Nanobody designs against a BrnT family toxin

The target was a BrnT family toxin from a Terriglobia bacterium.

Target sequence: MNFDWDDANRKHVARHAIGQEEAEDALLIEPSEFELQDHDREDRGLCFGRSRRGRLLTVFYTVRRGKTRVVTAYDMTKEQQLLYFEGQ

Starting nanobody, numbered sequentially along the chain: QVQLQESGGGLVQAGGSLRLSCAASGRLFSVFSMGWFRQAPGKEREFVAAVSAIDGTTYNADSVKGRFTISRDNAKNTVSLQMNSLKPEDTAVYYCAAGFLVYKDEEEYDYWGQGTQVTVSS

Predicted structure:
């Protein structure tokens, strides 16, 4: 998976005390992905996943020209955890 | 996929109040940031208010600040717009929208309701 990071999205996930590596882990380790609508020039997606240390994360991302851009990430709410574990 | 349905519009006197409601279908309601937009005749659709899914932060357009309050109820899959101190300038069709983040640009929202008419008489 080819990630697109810059200062903007790195700072955005840091607002929730989430590192770049943790957001990437959530898309790679045991993802429960929901592909969303094609929005003009990019695909938009939602992923429930976990970091290598077991932190449960919701990640919003886009895919454009083969690159994955994390838009934001945050800790799963209780309801989102239930959805994640139902899909495992 | 989310389907949105607005309700609560109608005719009200200037200075009055209305509460709009937006019912959402789908299991993923809690992941969406929700917004209200409005369109008056002959005008472009404009941002009114939004509430973030991430931290619950609310945002209001300057023209409605202090008068309108957006709120959400994830248990009922609804978002509401309490509109107080209504003015004739608030007359418009009001639309509920859902997106991943809070946006002021209508083009960024992926799901839209059909709209509900609010008419404020002097």
């Amino acid at each position: 998976m080819n990630f697109d990071w810059d200062d903007a999205n790195r700072k955005h996930v840091a607002r929730h005390a989430i590192g770049q590596e943790e957001a990437e882990d959530a898309l790679l380790i045991e993802p429960s992905e929901f592909e969303l609508q094609d929005h003009d020039r990019e695909d938009r997606g939602l992923c429930f996943g976990r970091s290598r240390r077991g932190r449960l994360l919701t990640v919003f991302y886009t895919v454009r020209r083969g690159k994955t851009r994390v838009v934001t990430a945050y800790d799963m709410t209780k309801e989102q955890q239930l959805l994640y574990f139902e899909g495992q | 996929q989310v389907q949105l349905q607005e309700s609560g519009g109608g005719l009200v006197q200037a200075g009055g109040s209305l509460r709009l409601s937006c019912a959402a279908s789908g299991r993923l309601f809690s992941v969406f940031s929700m917004g209200w937009f409005r369109q008056a005749p002959g005008k472009e659709r404009e941002f009114v208010a939004a509430v973030s899914a991430i931290d619950g932060t609310t945002y209001n357009a300057d023209s409605v600040k202090g008068r309108f309050t957006i709120s959400r109820d994830n248990a009922k899959n609804t978002v509401s717009l309490q509109m107080n101190s209504l003015k004739p300038e608030d007359t418009a069709v009001y639309y509920c929208a859902a997106g991943f983040l809070v946006y002021k640009d209508e083009e960024e929202y992926d799901y839209w309701g059909q709209g509900t008419q609010v008419t404020v008489s002097s």

All structures and binding outcomes described here were predicted by computation, not measured.

1. The binder bearing V31->R, in CDR1, was predicted to engage the target less tightly than the starting design, which served as the first reference. V31 had rested against the target's L46, F48 and Q80. Arginine gave no reliable pose, so its contacts were unknown, but a long, charged side chain probably suited this largely hydrophobic site poorly.

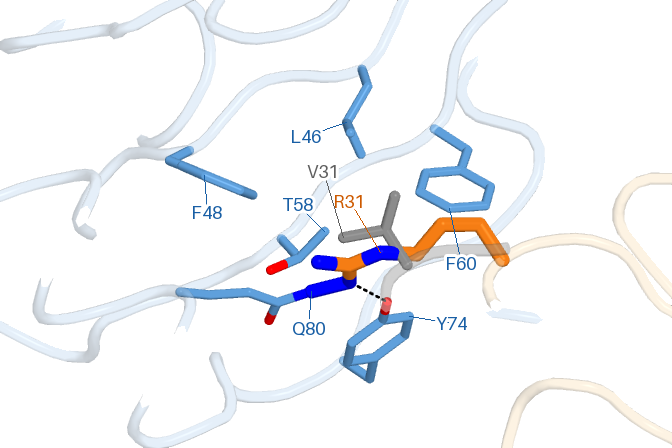
V31->R near target L46, F48 and Q80, with the old side chain in gray, the new one in orange and target residues in blue. Only one of the repeated predictions is pictured each time, with dashes for its possible hydrogen bonds; a bond that most other predictions lack is treated as absent in the text.

2. As a result of S30->G, also in CDR1, predicted affinity was neither gained nor lost. Serine had only grazed the target's helical residues E79 and Q80, and glycine still grazed Q80. The hydroxyl apparently contributed little.

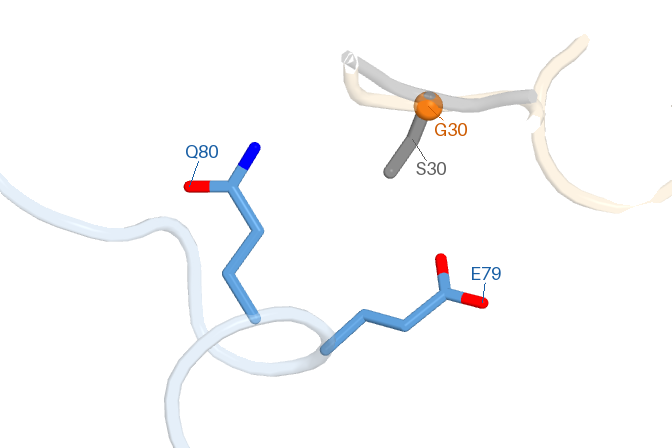
S30->G beside target E79 and Q80.

3. The V31->L variant was predicted to perform worse than the reference. No dependable pose emerged to compare with valine's fit against target L46, F48 and Q80. Since leucine is also hydrophobic, the result tentatively suggested that size or shape mattered here.

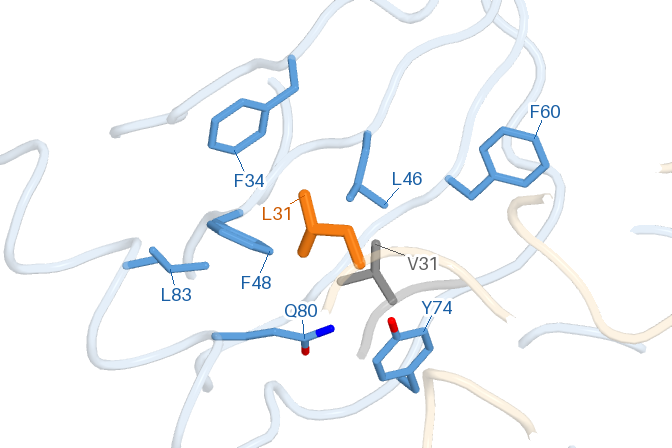
V31->L near target L46, F48 and Q80.

4. Following I54->D in CDR2, the target was expected to be bound about as well as by the reference. Aspartate kept isoleucine's contacts with target H16 and Y74 and added a hydrogen bond to H16. That bond may merely have repaid the cost of drawing a carboxylate out of water, and I54 was retained.

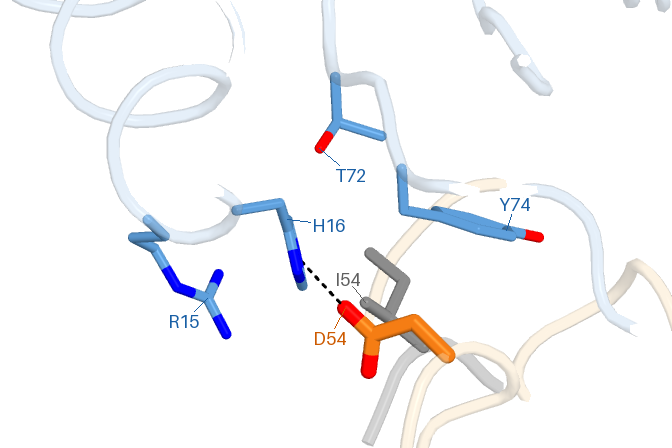
I54->D beside target H16 and Y74.

5. The CDR3 change L101->E was predicted to enhance affinity, and this design became the reference. Leucine had lain against target T72, whereas glutamate both touched and hydrogen-bonded to T72 and H12. A carboxylate probably suited these polar neighbours better than a hydrocarbon did. The gain came even though binder E107 lost its hydrogen bond to target H39, and binder E108 its hydrogen bond and salt bridge to target R44.

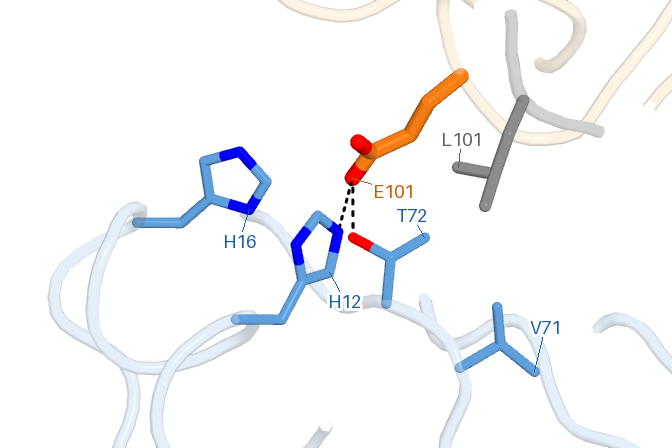
L101->E near target H12, H16 and T72.

6. The binder bearing F100->P, in CDR3, was predicted to engage the target more tightly than the reference, and replaced it. Phenylalanine had reached target L36, R44, F60 and V71, while proline touched only F60. Binder Y111 now met target L36, but binder R27 lost its salt bridge to target E86. These contacts did not readily explain the gain. Removing the bulky aromatic ring may have let the loop settle more comfortably.

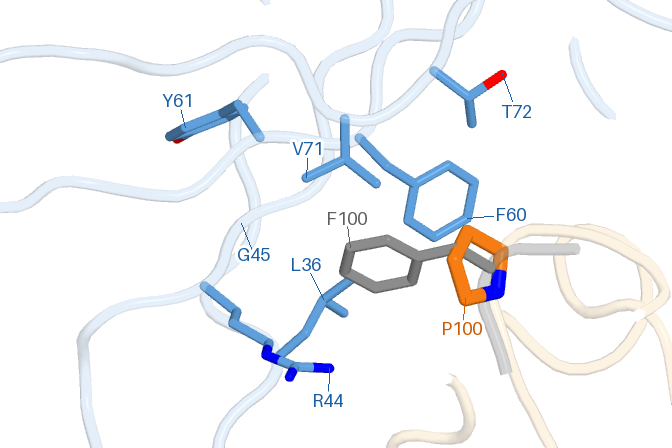
F100->P among target L36, R44, F60 and V71.

7. As a result of P100->Q, predicted affinity was lost. Glutamine kept the contact with target F60 and extended to V71, but placed a polar amide against these nonpolar residues, a likely mismatch. Hydrogen bonds also disappeared from binder E101, N74 and Y111 to target H16, E79 and the L36 backbone, respectively.

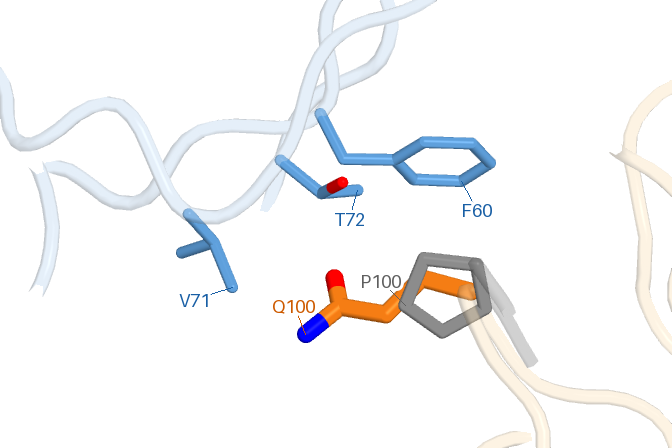
P100->Q beside target F60 and V71.

8. The E101->P variant was predicted to perform worse than the reference. Glutamate had been hydrogen-bonded to target H12, H16 and T72. Proline, whose side chain cannot form such bonds, lay against target F60 and Y74 instead. Together with design 5, this suggested that position 101 benefited from polar pairing that hydrophobic contact could not replace.

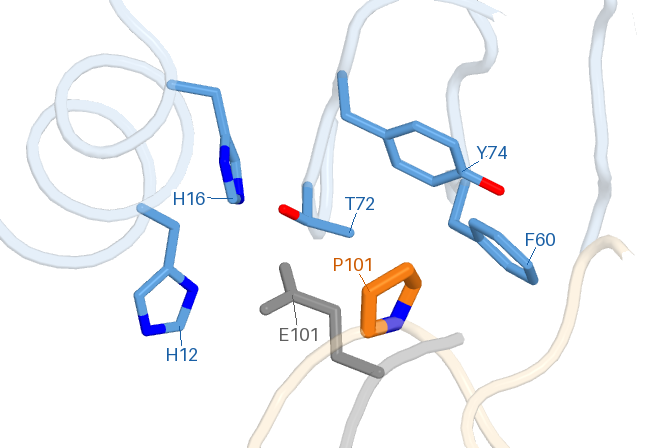
E101->P near target H12, H16, F60, T72 and Y74.

9. Following P100->M, the target was expected to be bound about as well as by the reference, so proline stayed. Where proline met only F60, methionine also reached target L36, R44 and V71, much as phenylalanine had. The salt bridge from binder R27 to target E86 returned, while binder E101 lost its bond to target H16. Because flexible methionine matched rigid proline, a nonpolar, nonaromatic side chain seemed to matter more than loop stiffness.

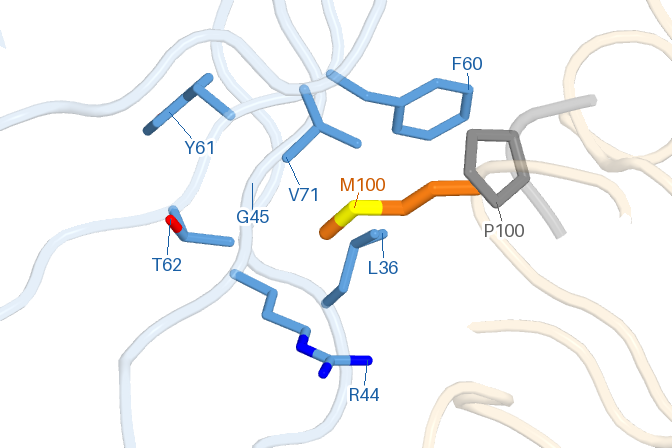
P100->M among target L36, R44, F60 and V71.

10. The CDR3 change D110->E was classed as neutral for predicted affinity and was not kept. Both acids lay against target R44 and formed a salt bridge with it. The long, mobile arginine could presumably accommodate the extra methylene group.

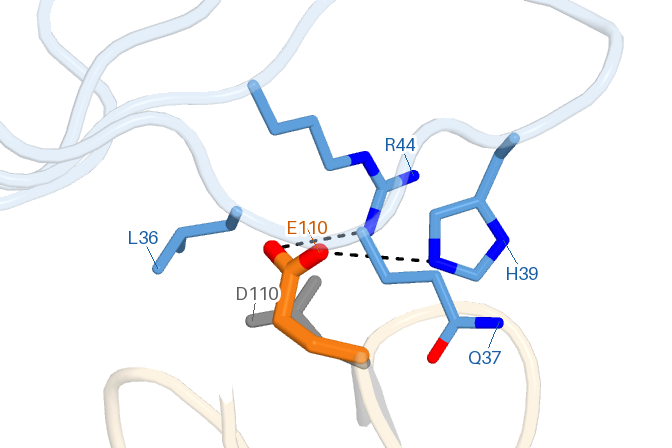
D110->E near target H39 and R44.

11. The binder bearing Y103->D, in CDR3, was predicted to engage the target about as tightly as the reference. Tyrosine had only brushed target H12 and V71, and aspartate made no lasting contact, so there was probably little to lose. Elsewhere, the backbone of binder S30 gained a hydrogen bond to target Q80, and binder Y111 parted from target L36.

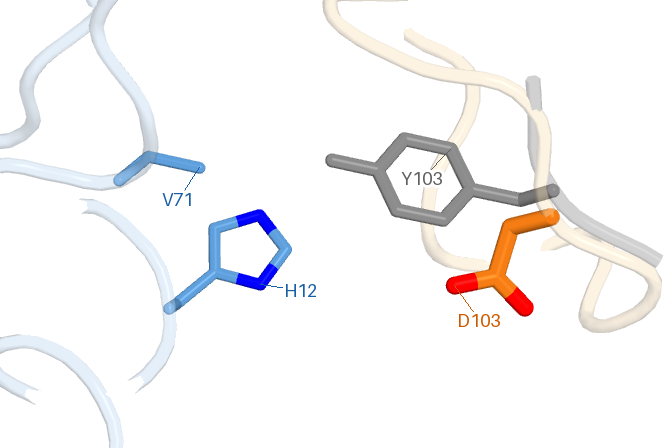
Y103->D near target H12 and V71.

12. As a result of S30->V, predicted affinity was gained, and the design became the reference. Valine kept serine's contact with target E79, and its backbone formed a hydrogen bond to Q80. Binder Y111 shifted from the target's L36 backbone toward Q37. The bond to Q80 had appeared in design 11 without a net benefit, so the gain may have owed more to valine's methyl groups fitting against the nonpolar stem of E79.

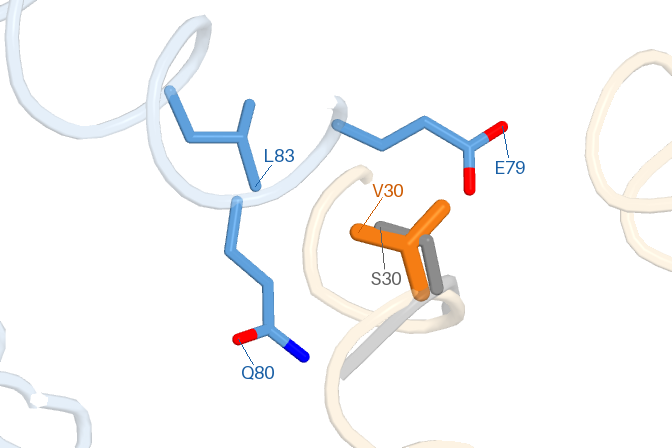
S30->V beside target E79, Q80 and L83.

13. The Y103->N variant was predicted to perform on par with the reference, and tyrosine was retained. Asparagine gave up the faint contacts with target H12 and V71 and found no steady partner. With charged and neutral replacements both tolerated, this position appeared peripheral.

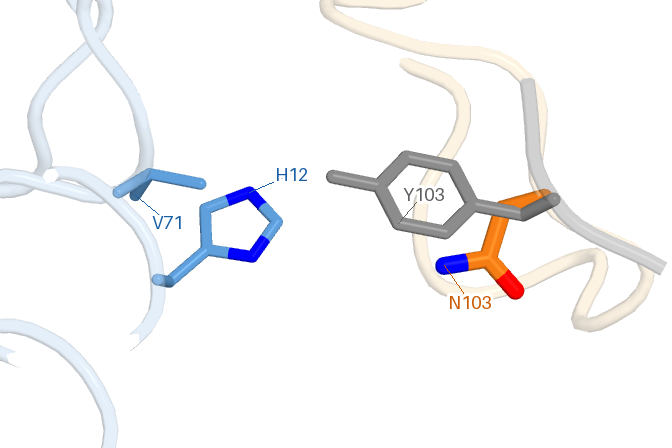
Y103->N near target H12 and V71.

14. Following V31->L, now tried on the improved reference, the target was expected to be bound far worse. Valine had nestled against target L46, F48 and F60, with its backbone hydrogen-bonded to Y74. Leucine kept L46 and F48, but exchanged F60 for Q80 and lost the bond. Binder L28 also left target L46, and binder V30 lost its bond to target Q80. The longer side chain seemed to push CDR1 out of its seat.

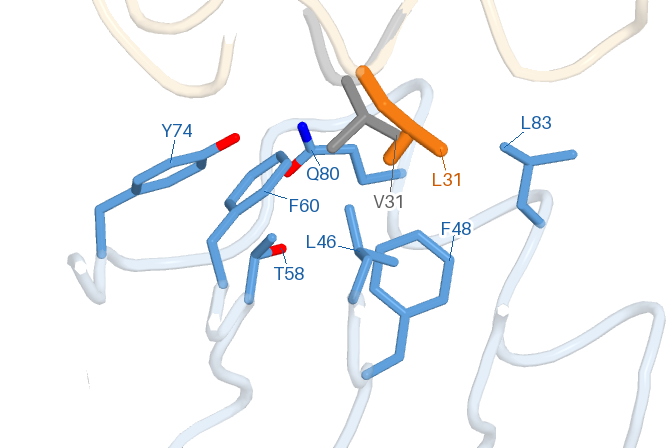
V31->L among target L46, F48, F60, Y74 and Q80.

15. The change V30->T was predicted to reduce affinity. Threonine, close to valine in shape, preserved the contact with target E79 and the backbone bond to Q80, and added a hydrogen bond to E79. The contacts alone therefore did not explain the loss. As with serine, a hydroxyl may have been less useful here than a methyl group, given the cost of shedding water.

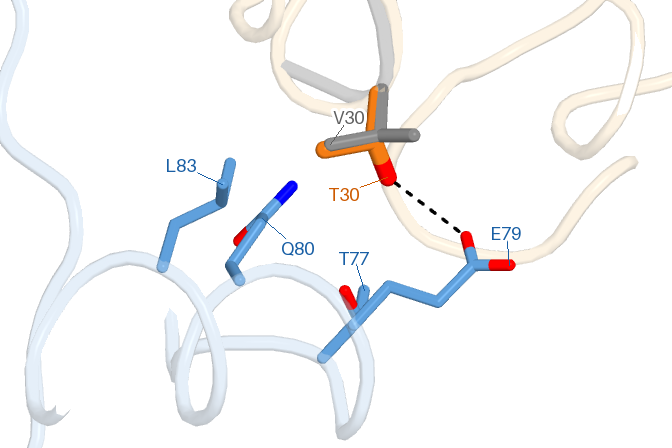
V30->T beside target E79 and Q80.

16. The binder bearing V31->I was predicted to engage the target less tightly than the reference. Isoleucine retained target L46, F48 and F60 and reached L83, but the backbone bond to Y74 was lost. As with leucine, binder L28 and V30 lost their links to target L46 and Q80, respectively. Even one extra carbon appeared too much, although keeping valine's branching may have made the penalty smaller than leucine's.

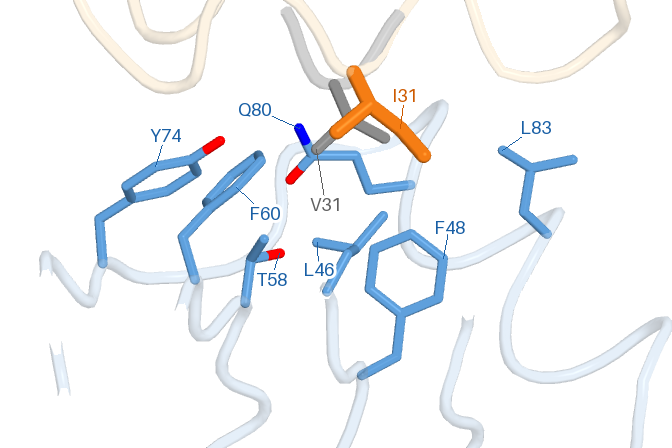
V31->I among target L46, F48, F60, Y74 and L83.

17. As a result of L28->D in CDR1, much predicted affinity was lost. Leucine had covered F34 and L46 on the target's strands, whereas aspartate held no stable contact. A short, charged side chain probably favored water and left this hydrophobic patch uncovered.

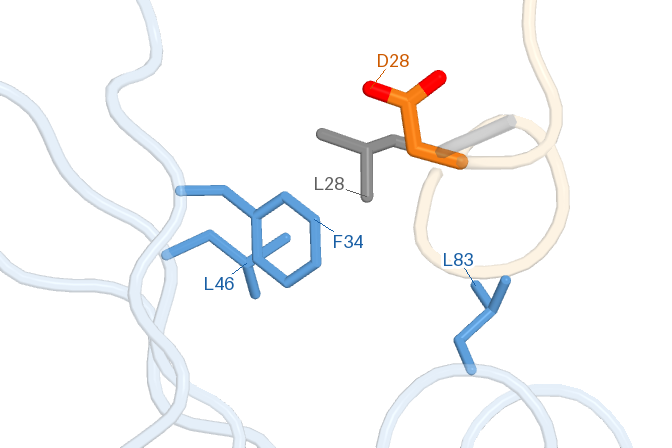
L28->D near target F34 and L46.

The best design overall was design 12, which carried S30->V + F100->P + L101->E. It was predicted to bind far better than the starting nanobody, with moderate confidence in the modelled interface.

Final sequence: QVQLQESGGGLVQAGGSLRLSCAASGRLFVVFSMGWFRQAPGKEREFVAAVSAIDGTTYNADSVKGRFTISRDNAKNTVSLQMNSLKPEDTAVYYCAAGPEVYKDEEEYDYWGQGTQVTVSS

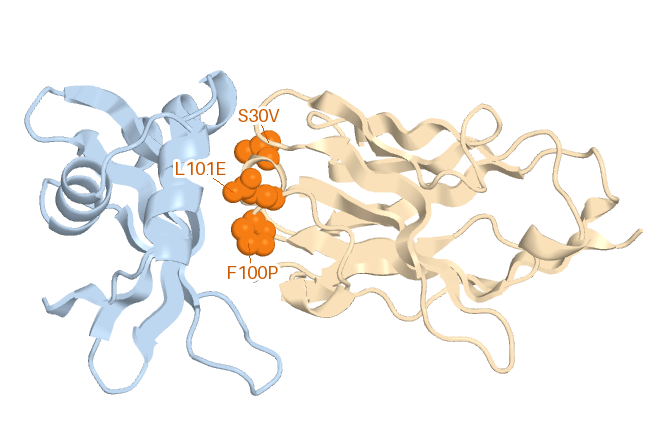
The final complex, with the target in pale blue, the binder in pale orange and the side chains that differ from the start as orange spheres.

The predictions favored a binder that covered the target's hydrophobic strands with closely fitted side chains. In CDR1, that meant leucine at 28 against target F34 and L46, and valine at 31 against L46, F48 and F60. Valine was also preferred at 30, beside target E79 and Q80. In CDR3, position 100 favored proline or methionine at target F60, and position 101 favored glutamate, hydrogen-bonded to target H12, H16 and T72. Either acid served at 110, opposite target R44, while positions 54 and 103 tolerated the polar replacements tried. Binder F32, Y111 and framework residue N74 also met the target but were never varied.

The predictions argued against aspartate at 28, threonine at 30, side chains larger than valine at 31, phenylalanine or glutamine at 100, and nonpolar residues at 101. An added hydrogen bond or a wider footprint did not by itself improve predicted binding.